# Varying a minibinder against acylphosphatase

The target is acylphosphatase from Chlorobaculum tepidum.

Target sequence: MTEKRVHIIVSGLVQGVGFRMFVLREASARSLSGWTRNLPDGTVEVEAQGDSGRVDELIRQIRIGPSRSSVTSIKVKEIEVDTSCREFRILT

Starting binder sequence: SMVRKFAEVWYEIARKLAESPKATPEMRRKARVYRDLIKIHLDHAESMSEEELDFHLYQADAAIDLYEEFKRANQ

A model of the two together, with the target as the first chain:
């Protein structure tokens, strides 16, 4: 069982369209931990951690996004695992 | 589940915002709508279609935006 953690920036029509709740639902369904938030520049930021295959599944869902969104680009970077991270939540 | 725990928190925030004298009448009206929609999600998520769930995810996310607007207006 291989864990990984990723940092993701999602660009496009991604704020005001339910993106953060979509990410929370998809990450929670896969038992992933981390967080998501809106950034002032109009992007959505995500950090997600857990089983490597499940993280990859989340990334595929993020590229799709919820029905009201239009994802134009996504930047994914692998980062150091955080052993204290146990939940997925929305940061405000 | 994390989704349920999160929805419970935002339900309470929406409820309190709906009753806040520091919120505008328009914010209170929107907060009441979001409160009720989040409650439907909490009560019925396992019986909802994908389209219904997508709509409720959108409405819950809008409640977060409203709360952020309220915080900015009252800092």
């Amino acid at each position: 069982m291989t864990e990984k953690r990723v940092h993701i920036i999602v660009s496009g029509l991604v704020q005001g369209v339910g993106f953060r709740m979509f990410v929370l639902r998809e990450a929670s369904a896969r038992s992933l931990s981390g967080w998501t938030r809106n950034l002032p520049d109009g992007t959505v930021e995500v950090e997600a951690q857990g089983d490597s295959g499940r993280v990859d599944e989340l990334i595929r869902q993020i590229r799709i996004g919820p029905s009201r969104s239009s994802v134009t680009s996504i930047k994914v970077k692998e980062i150091e695992v955080d052993t204290s991270c146990r939940e997925f939540r929305i940061l405000t | 589940s994390m989704v349920r725990k999160f929805a419970e928190v935002w339900y309470e925030i929406a409820r309190k915002l709906a009753e806040s004298p520091k919120a505008t009448p328009e914010m209170r009206r929107k907060a009441r709508v979001y409160r009720d929609l989040i409650k439907i999600h909490l009560d019925h998520a396992e019986s909802m279609s994908e389209e219904e769930l997508d709509f409720h995810l959108y409405q819950a996310d809008a409640a977060i935006d409203l709360y952020e607007e309220f915080k900015r207006a009252n800092q």

Every structure and effect described here is a prediction, and none rests on a binding measurement.

## Around the target's Met21 and C-terminus

Ala60, on the binder's third helix, rests against the target's Met21. What does A60I do to the starting design?

Result: The substitution is strongly favored by the calculation, and this variant becomes the incumbent, the best design so far and the one to which further substitutions are made. Ile60 still meets Met21, and the binder's neighboring Asp61 gains hydrogen bonds to the target's backbone at Arg20 and Met21. The larger, branched side chain probably fills space that alanine leaves beside the methionine, which may also help seat Asp61.

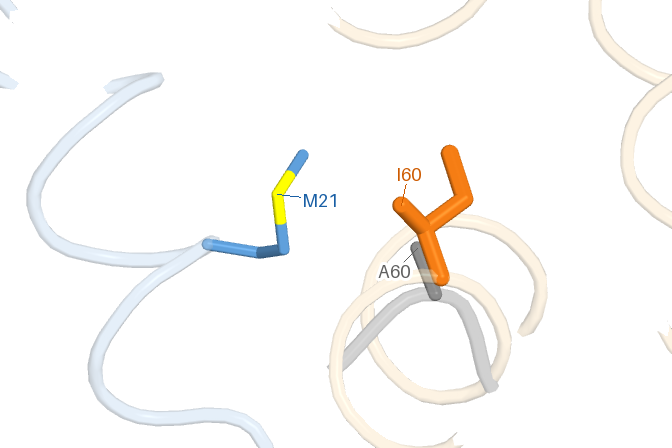
A60I beside the target's Met21, with the old side chain in gray, the new one in orange and the target in blue. Here and below, any dashes link polar atoms that lie close in one sampled model; a bond that most other predictions lack is treated as absent in the text.

The binder's Lys71 hydrogen-bonds to the backbone of Thr92, the target's last residue. How does K71N, with its shorter, neutral side chain, compare?

Result: The prediction is about level, so Lys71 stays. Asn71 has no lasting contact with the target, and among other shifts the binder's Asp54 moves its salt bridge from the target's Arg68 to Arg25. The lysine's bond seems to be worth little, perhaps because chain ends tend to be mobile.

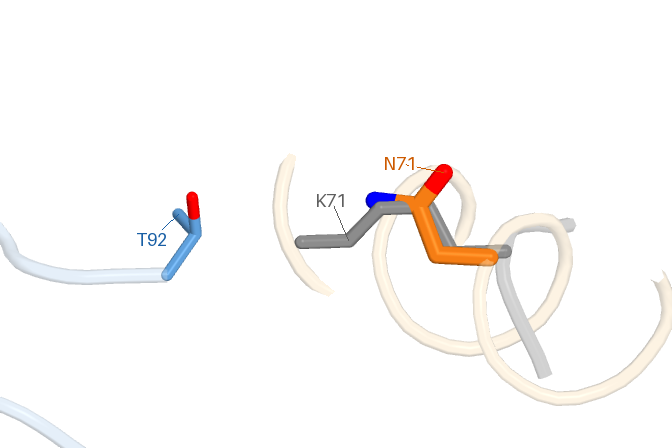
K71N and the target's Thr92.

On the binder's first helix, Trp10 lies against that same Thr92. What follows when W10I exchanges its rings for a smaller aliphatic group?

Result: W10I is predicted to strengthen binding greatly and joins Ile60 in the incumbent. Ile10 makes no consistent contact with the target, so the contacts do not explain the gain. One possibility is that isoleucine fits better among the binder's own helices.

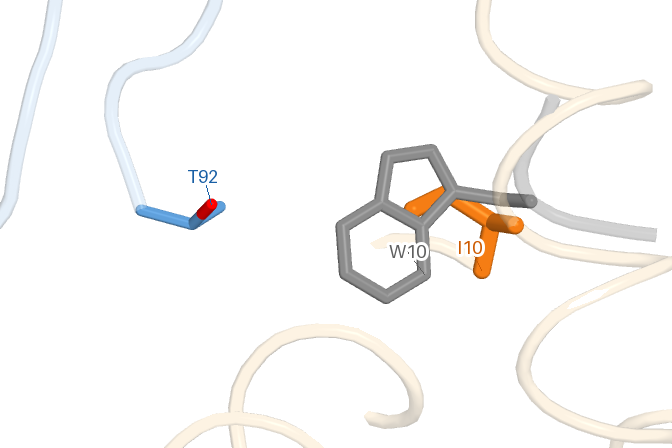
W10I and the target's Thr92.

## The target's Gly16 loop and adjoining helix

The binder's Leu53 leans on the target's Arg25, while its Tyr58 covers the target's Val17 and Arg68. How does L53D + Y58W fare, with an acid at one site and a larger aromatic group at the other?

Result: The pair comes out behind in the prediction and is dropped. Asp53 forms a salt bridge with Arg25, and Trp58 keeps the tyrosine's partners while hydrogen-bonding to the target's Gly16 backbone. However, the binder's Glu50 loses its bridge to Arg25, and its Asp61 loses the bond to the target's Arg20 backbone. The new polar contacts may simply displace existing ones, though neither substitution can be blamed alone.

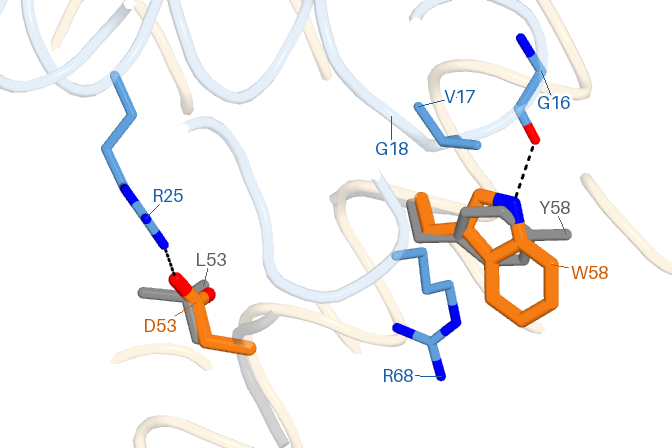
L53D + Y58W with the target's Gly16, Val17, Gly18, Arg25 and Arg68.

What if the binder's Tyr58 changes by itself, with Y58E putting a negative charge where the ring meets the target's Val17 and Arg68?

Result: The computed effect is neutral, and the incumbent stands. Glu58 gives up Val17 but stays against Arg68 and forms a salt bridge with it. Charge pairing plausibly makes up for the lost nonpolar contact.

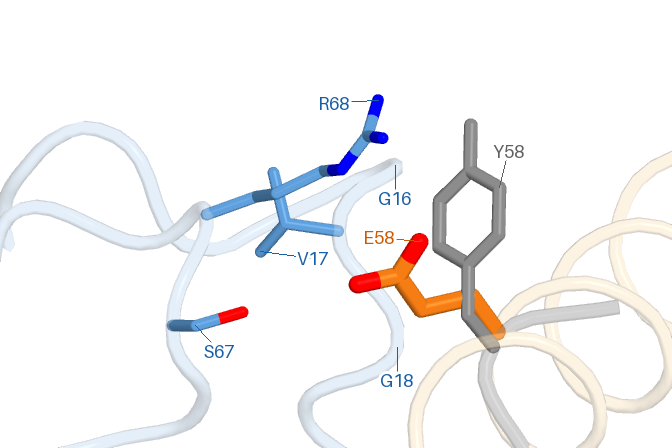
Y58E with the target's Gly16, Val17, Gly18, Ser67 and Arg68.

The binder's Asp61 nestles against the target's Gly18, Arg20 and Met21, bonding to the backbone of the latter two and pairing with the arginine's charge. What happens with D61L, similar in size but nonpolar?

Result: The predicted effect is strongly negative, and Asp61 is retained. The variant cannot be placed on the target with any confidence. Backbone NH groups at the start of a helix, where these target residues lie, need hydrogen-bond acceptors. A carboxylate supplies them and leucine cannot, which likely makes Asp61 an anchor.

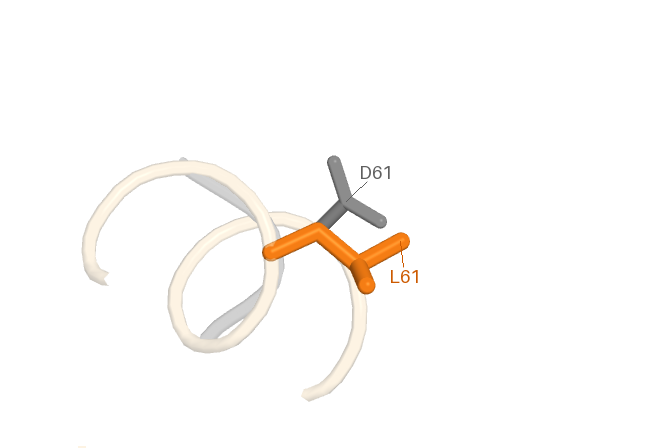
D61L, with the old binder laid onto the new pose and no target residue near enough to draw.

One helical turn away, the binder's Leu57 touches the target's Met21 and Arg25. How does the calculation treat a phenol ring here, in L57Y?

Result: It is heavily disfavored by the calculation and is set aside. Tyr57 reaches the same partners, but the binder's Leu53 parts from Arg25, and its Asp61 no longer presses against the target's Arg20 or bonds to that residue's backbone. In this version of the binder, the ring may nudge the third helix out of its preferred seat.

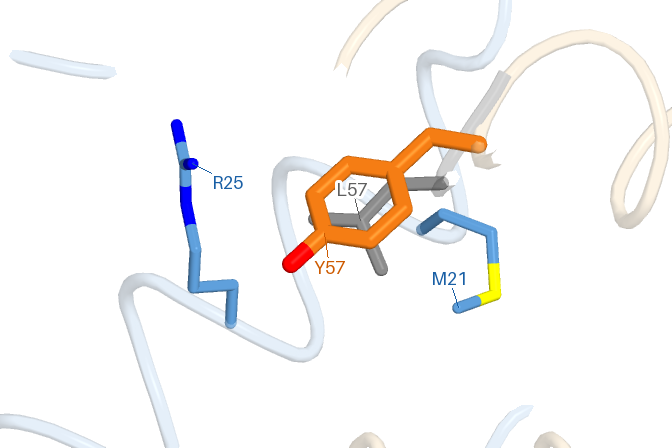
L57Y beside the target's Met21 and Arg25.

From the binder's first helix, Val3 meets the target's Leu24 and Arg25. What difference does the extra carbon of V3I make?

Result: V3I is computed to be unfavorable, so valine stays. Ile3 has the same neighbors and the binder's Lys5 gains a salt bridge to the target's Glu87, but the binder's Leu53 and Asp54 lose touch with the target's Arg25 and Ser67, respectively. Valine may already fill the available room.

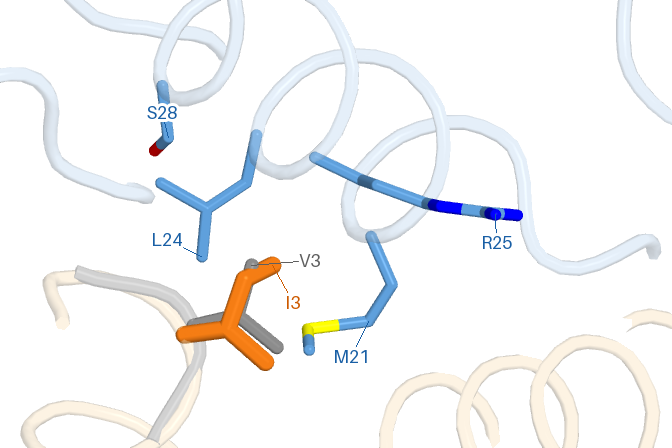
V3I among the target's Met21, Leu24, Arg25 and Ser28.

The binder's Gln59 has no regular partner on the target, whereas its Ile60 sits on the target's Met21. Where does Q59L + I60A land?

Result: This variant comes out far behind in the prediction and is not kept. Leu59 stays clear of the target and Ala60 still touches Met21, while the binder's Asp61 trades its bond to the target's Arg20 backbone for one to Gly18. Since A60I alone has such a large computed benefit, undoing it is the likely cause, although Q59L is not tested separately.

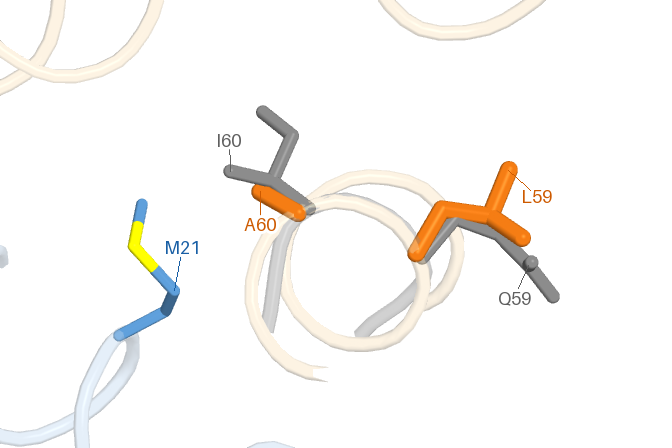
Q59L + I60A with the target's Met21.

## Along the target's Arg20, Arg25 and Arg68

The binder's Glu68 forms a salt bridge with the target's Arg20. What does E68D do by carrying the same charge on a shorter arm?

Result: The prediction hardly moves, and Glu68 remains. Asp68 only grazes the target's Arg20 and Thr92, and the bridge is gone. It is probably dispensable because the binder's Asp61 and Asp65 already pair with that arginine.

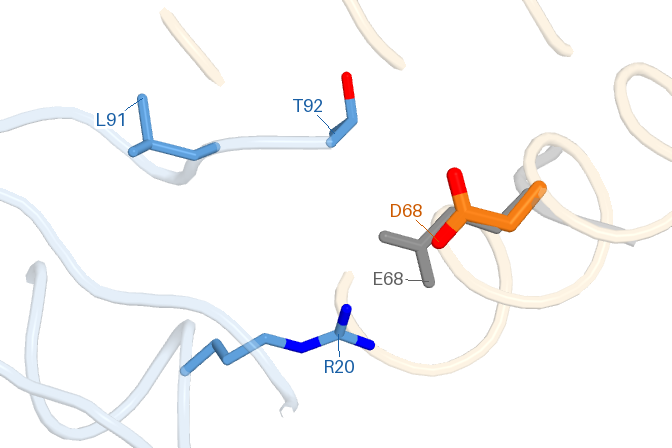
E68D near the target's Arg20, Leu91 and Thr92.

With the binder's Leu57 lying on the target's Met21 and Arg25, and its Asp65 bridging to the target's Arg20, what is the effect of L57F + D65S?

Result: The pair is predicted to weaken binding and is discarded. Phe57 adds the target's Phe22 to the leucine's partners, and Ser65 hydrogen-bonds to Arg20. The binder's Asp61 shifts along the target's backbone, releasing Arg20 and bonding to Gly18 and Phe19. This resembles the disturbance with L57Y, but the pair alone cannot show which substitution is responsible.

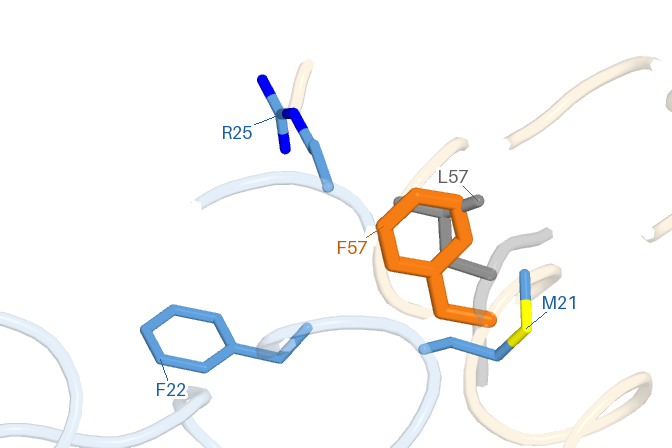
L57F with the target's Met21, Phe22 and Arg25.

How does D65S do alone, removing the binder's Asp65 charge opposite the target's Arg20 while leucine stays at position 57?

Result: The calculation finds little difference, leaving the incumbent unchanged. Ser65 again replaces the salt bridge with a hydrogen bond, which appears to be enough. That points to Phe57, alone or in combination, as the source of the previous variant's setback.

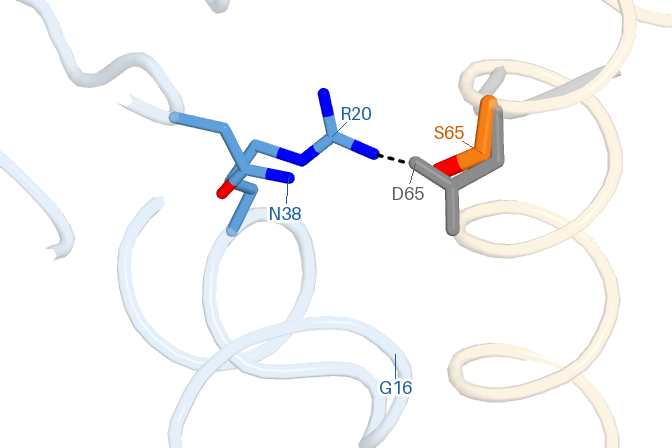
D65S with the target's Gly16, Arg20 and Asn38.

Back at the binder's Tyr58, which covers the target's Val17 and Arg68, what comes of trading the ring for a branched aliphatic group in Y58L?

Result: The variant draws even in the prediction and is not adopted. Leu58 lies against both of the same residues, suggesting that this patch requires neither an aromatic ring nor a hydroxyl.

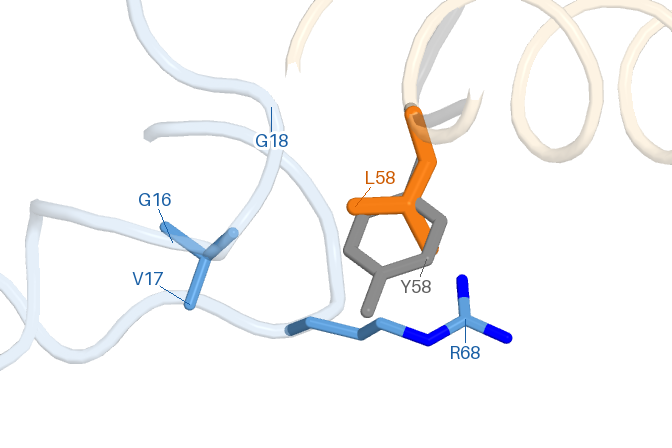
Y58L with the target's Gly16, Val17, Gly18 and Arg68.

And what of Y58M, which offers the target's Val17 and Arg68 an unbranched, flexible side chain in place of the tyrosine?

Result: The predicted effect is negative, so Tyr58 stays. Met58 keeps both partners and also reaches the target's Gly18, while the binder's Asp61 loses its packing against the target's Met21. As leucine and glutamate are tolerated, loss of the ring is an unlikely explanation. Methionine may instead intrude near Asp61, or pay more for being held still.

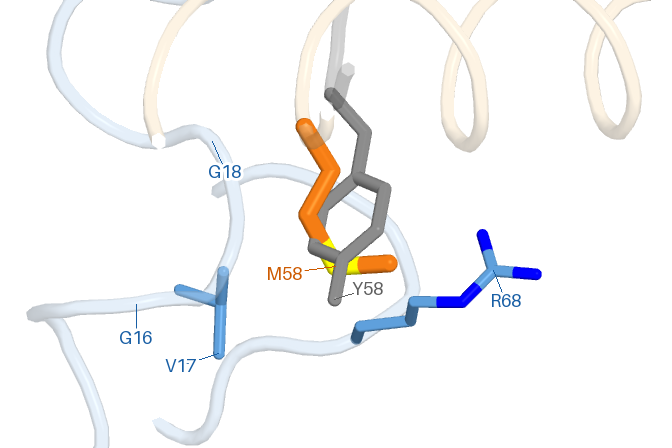
Y58M with the target's Gly16, Val17, Gly18 and Arg68.

The binder's Ile60 presses on the target's Met21. How does I60M, setting one methionine against another, compare?

Result: It is disfavored by the calculation, and isoleucine is kept. Met60 still contacts Met21, but the binder's Leu53 comes away from the target's Arg25. With alanine and methionine both trailing isoleucine, the site seems to prefer compact, branched bulk.

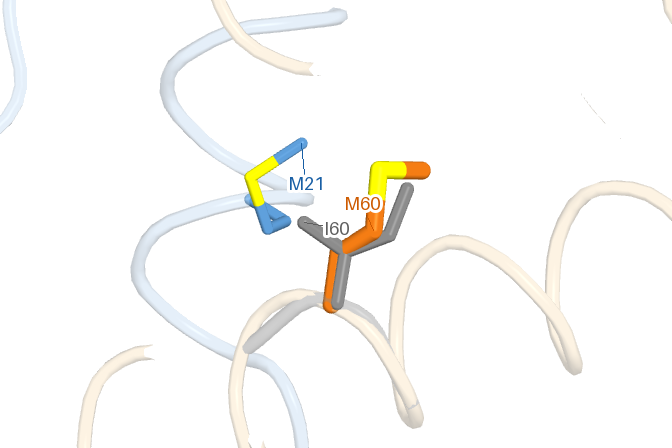
I60M beside the target's Met21.

The binder's Leu53 rests along the target's Arg25. What happens when L53K puts a long, basic side chain there?

Result: L53K is computed to be unfavorable and goes no further. Lys53 finds no stable hold on the target, and the binder's Glu50 loses its salt bridge to Arg25, although its Asp54 gains one. Leucine can lie along the nonpolar stem of an arginine, whereas lysine is probably repelled by the like charge.

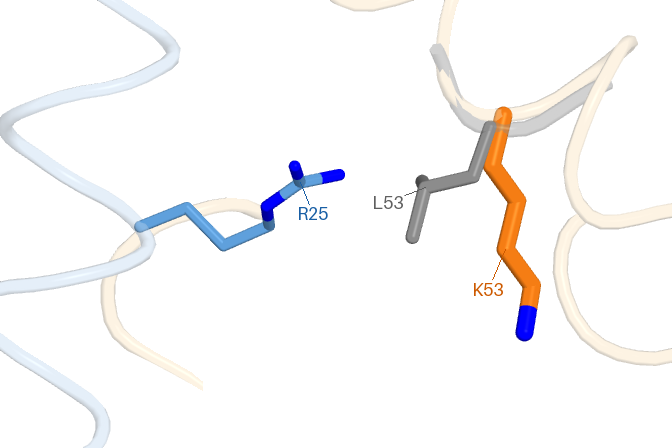
L53K beside the target's Arg25.

## Between the target's helix and its C-terminal segment

The binder's Phe6 sits among the target's Met21, Leu24 and Ile90, and its Ile64 touches the target's Arg20 and Ile90. What does F6N + I64V do by shrinking both and making one polar?

Result: The pair comes out slightly ahead in the prediction, and both substitutions enter the incumbent. Asn6 contacts the target's Leu24 and Arg89 and hydrogen-bonds to the backbone of Phe88 and Ile90. Val64 keeps only Arg20, and the binder's Ile13 now meets the target's Thr92. An amide can both donate and accept hydrogen bonds, so pairing with exposed backbone may repay the lost packing, but neither substitution can claim the small gain alone.

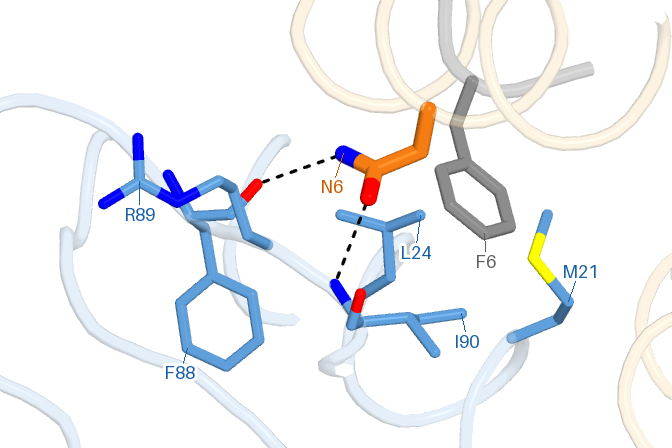
F6N with the target's Met21, Leu24, Phe88, Arg89 and Ile90.

In this incumbent, the binder's Lys5 forms a salt bridge with the target's Glu87, and its Leu57 touches the target's Met21. How does K5R + L57Y fare?

Result: The predicted effect is negligible, and neither substitution is carried forward. Arg5 keeps the bridge and also lies against Glu87, while Tyr57 spans the target's Met21 and Arg25. This time the binder's Asp61 keeps its contacts. Either Arg5 offsets the tyrosine's earlier cost or the binder with Asn6 and Val64 accommodates the ring better; this variant cannot separate those possibilities.

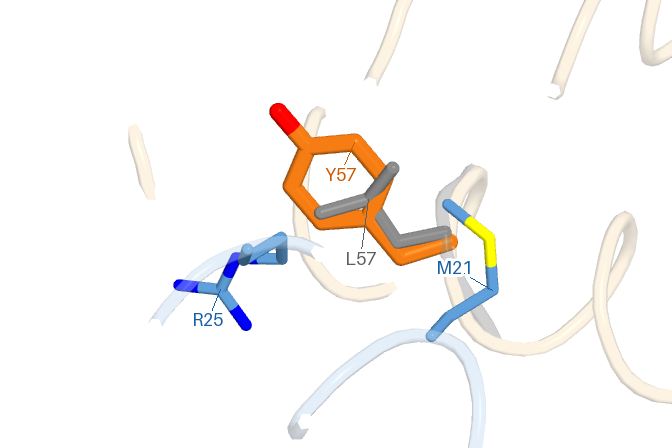
L57Y with the target's Met21 and Arg25.

Near the binder's N-terminus, Met2 lies against the target's Glu87 and Phe88. What does a positive charge bring in M2K?

Result: The calculation shows no clear preference, so Met2 stays. Lys2 forms no salt bridge with Glu87, instead touching the target's Ser28 and hydrogen-bonding to its Leu32 backbone. One set of peripheral contacts appears to replace another of similar worth.

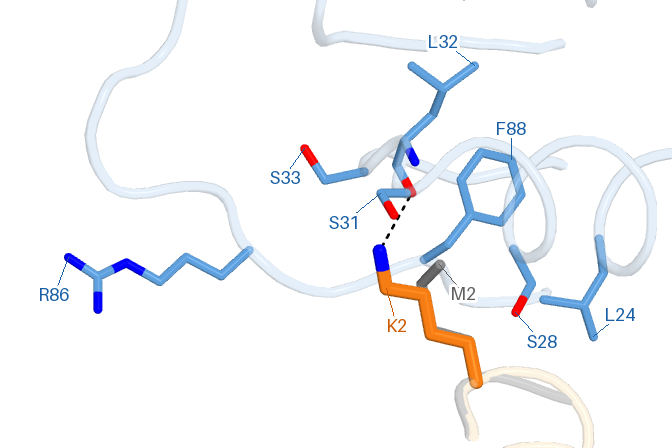
M2K with nearby target residues, including Ser28, Leu32 and Phe88.

## The interface as a whole

The best design overall carries F6N + W10I + A60I + I64V. It comes out far ahead of the starting design in the prediction, and its interface is modelled with confidence.

Final binder sequence: SMVRKNAEVIYEIARKLAESPKATPEMRRKARVYRDLIKIHLDHAESMSEEELDFHLYQIDAAVDLYEEFKRANQ

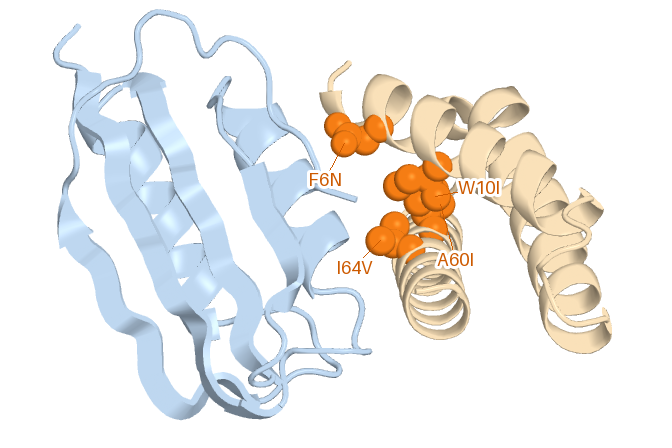
The final complex, with the target in pale blue, the binder in pale orange and side chains that differ from the start as orange spheres.

The predictions favor a binder built around Asp61, whose carboxylate meets both the charge of the target's Arg20 and the backbone at the start of its helix. Beside that anchor, they favor isoleucine at binder position 60 against the target's Met21, leucine at 53 along the target's Arg25, and valine at 3 against the target's Leu24 and Arg25. Leucine is the safest choice at binder position 57, where variants with aromatic rings at best draw level.

On the binder's first helix, isoleucine is strongly preferred to tryptophan at position 10, despite having no persistent target contact. Asn6, bonding to the target's C-terminal backbone, is slightly favored in company with Val64. Binder positions 2, 65, 68 and 71 each tolerate the replacement tried, and position 58 accepts tyrosine, leucine or glutamate.

The predictions argue against leucine in place of the binder's Asp61, alanine or methionine at 60, lysine at 53, methionine at 58 and isoleucine at 3. They also counsel caution with added contacts, since several variants that gain new ones while disturbing Asp61 come out behind.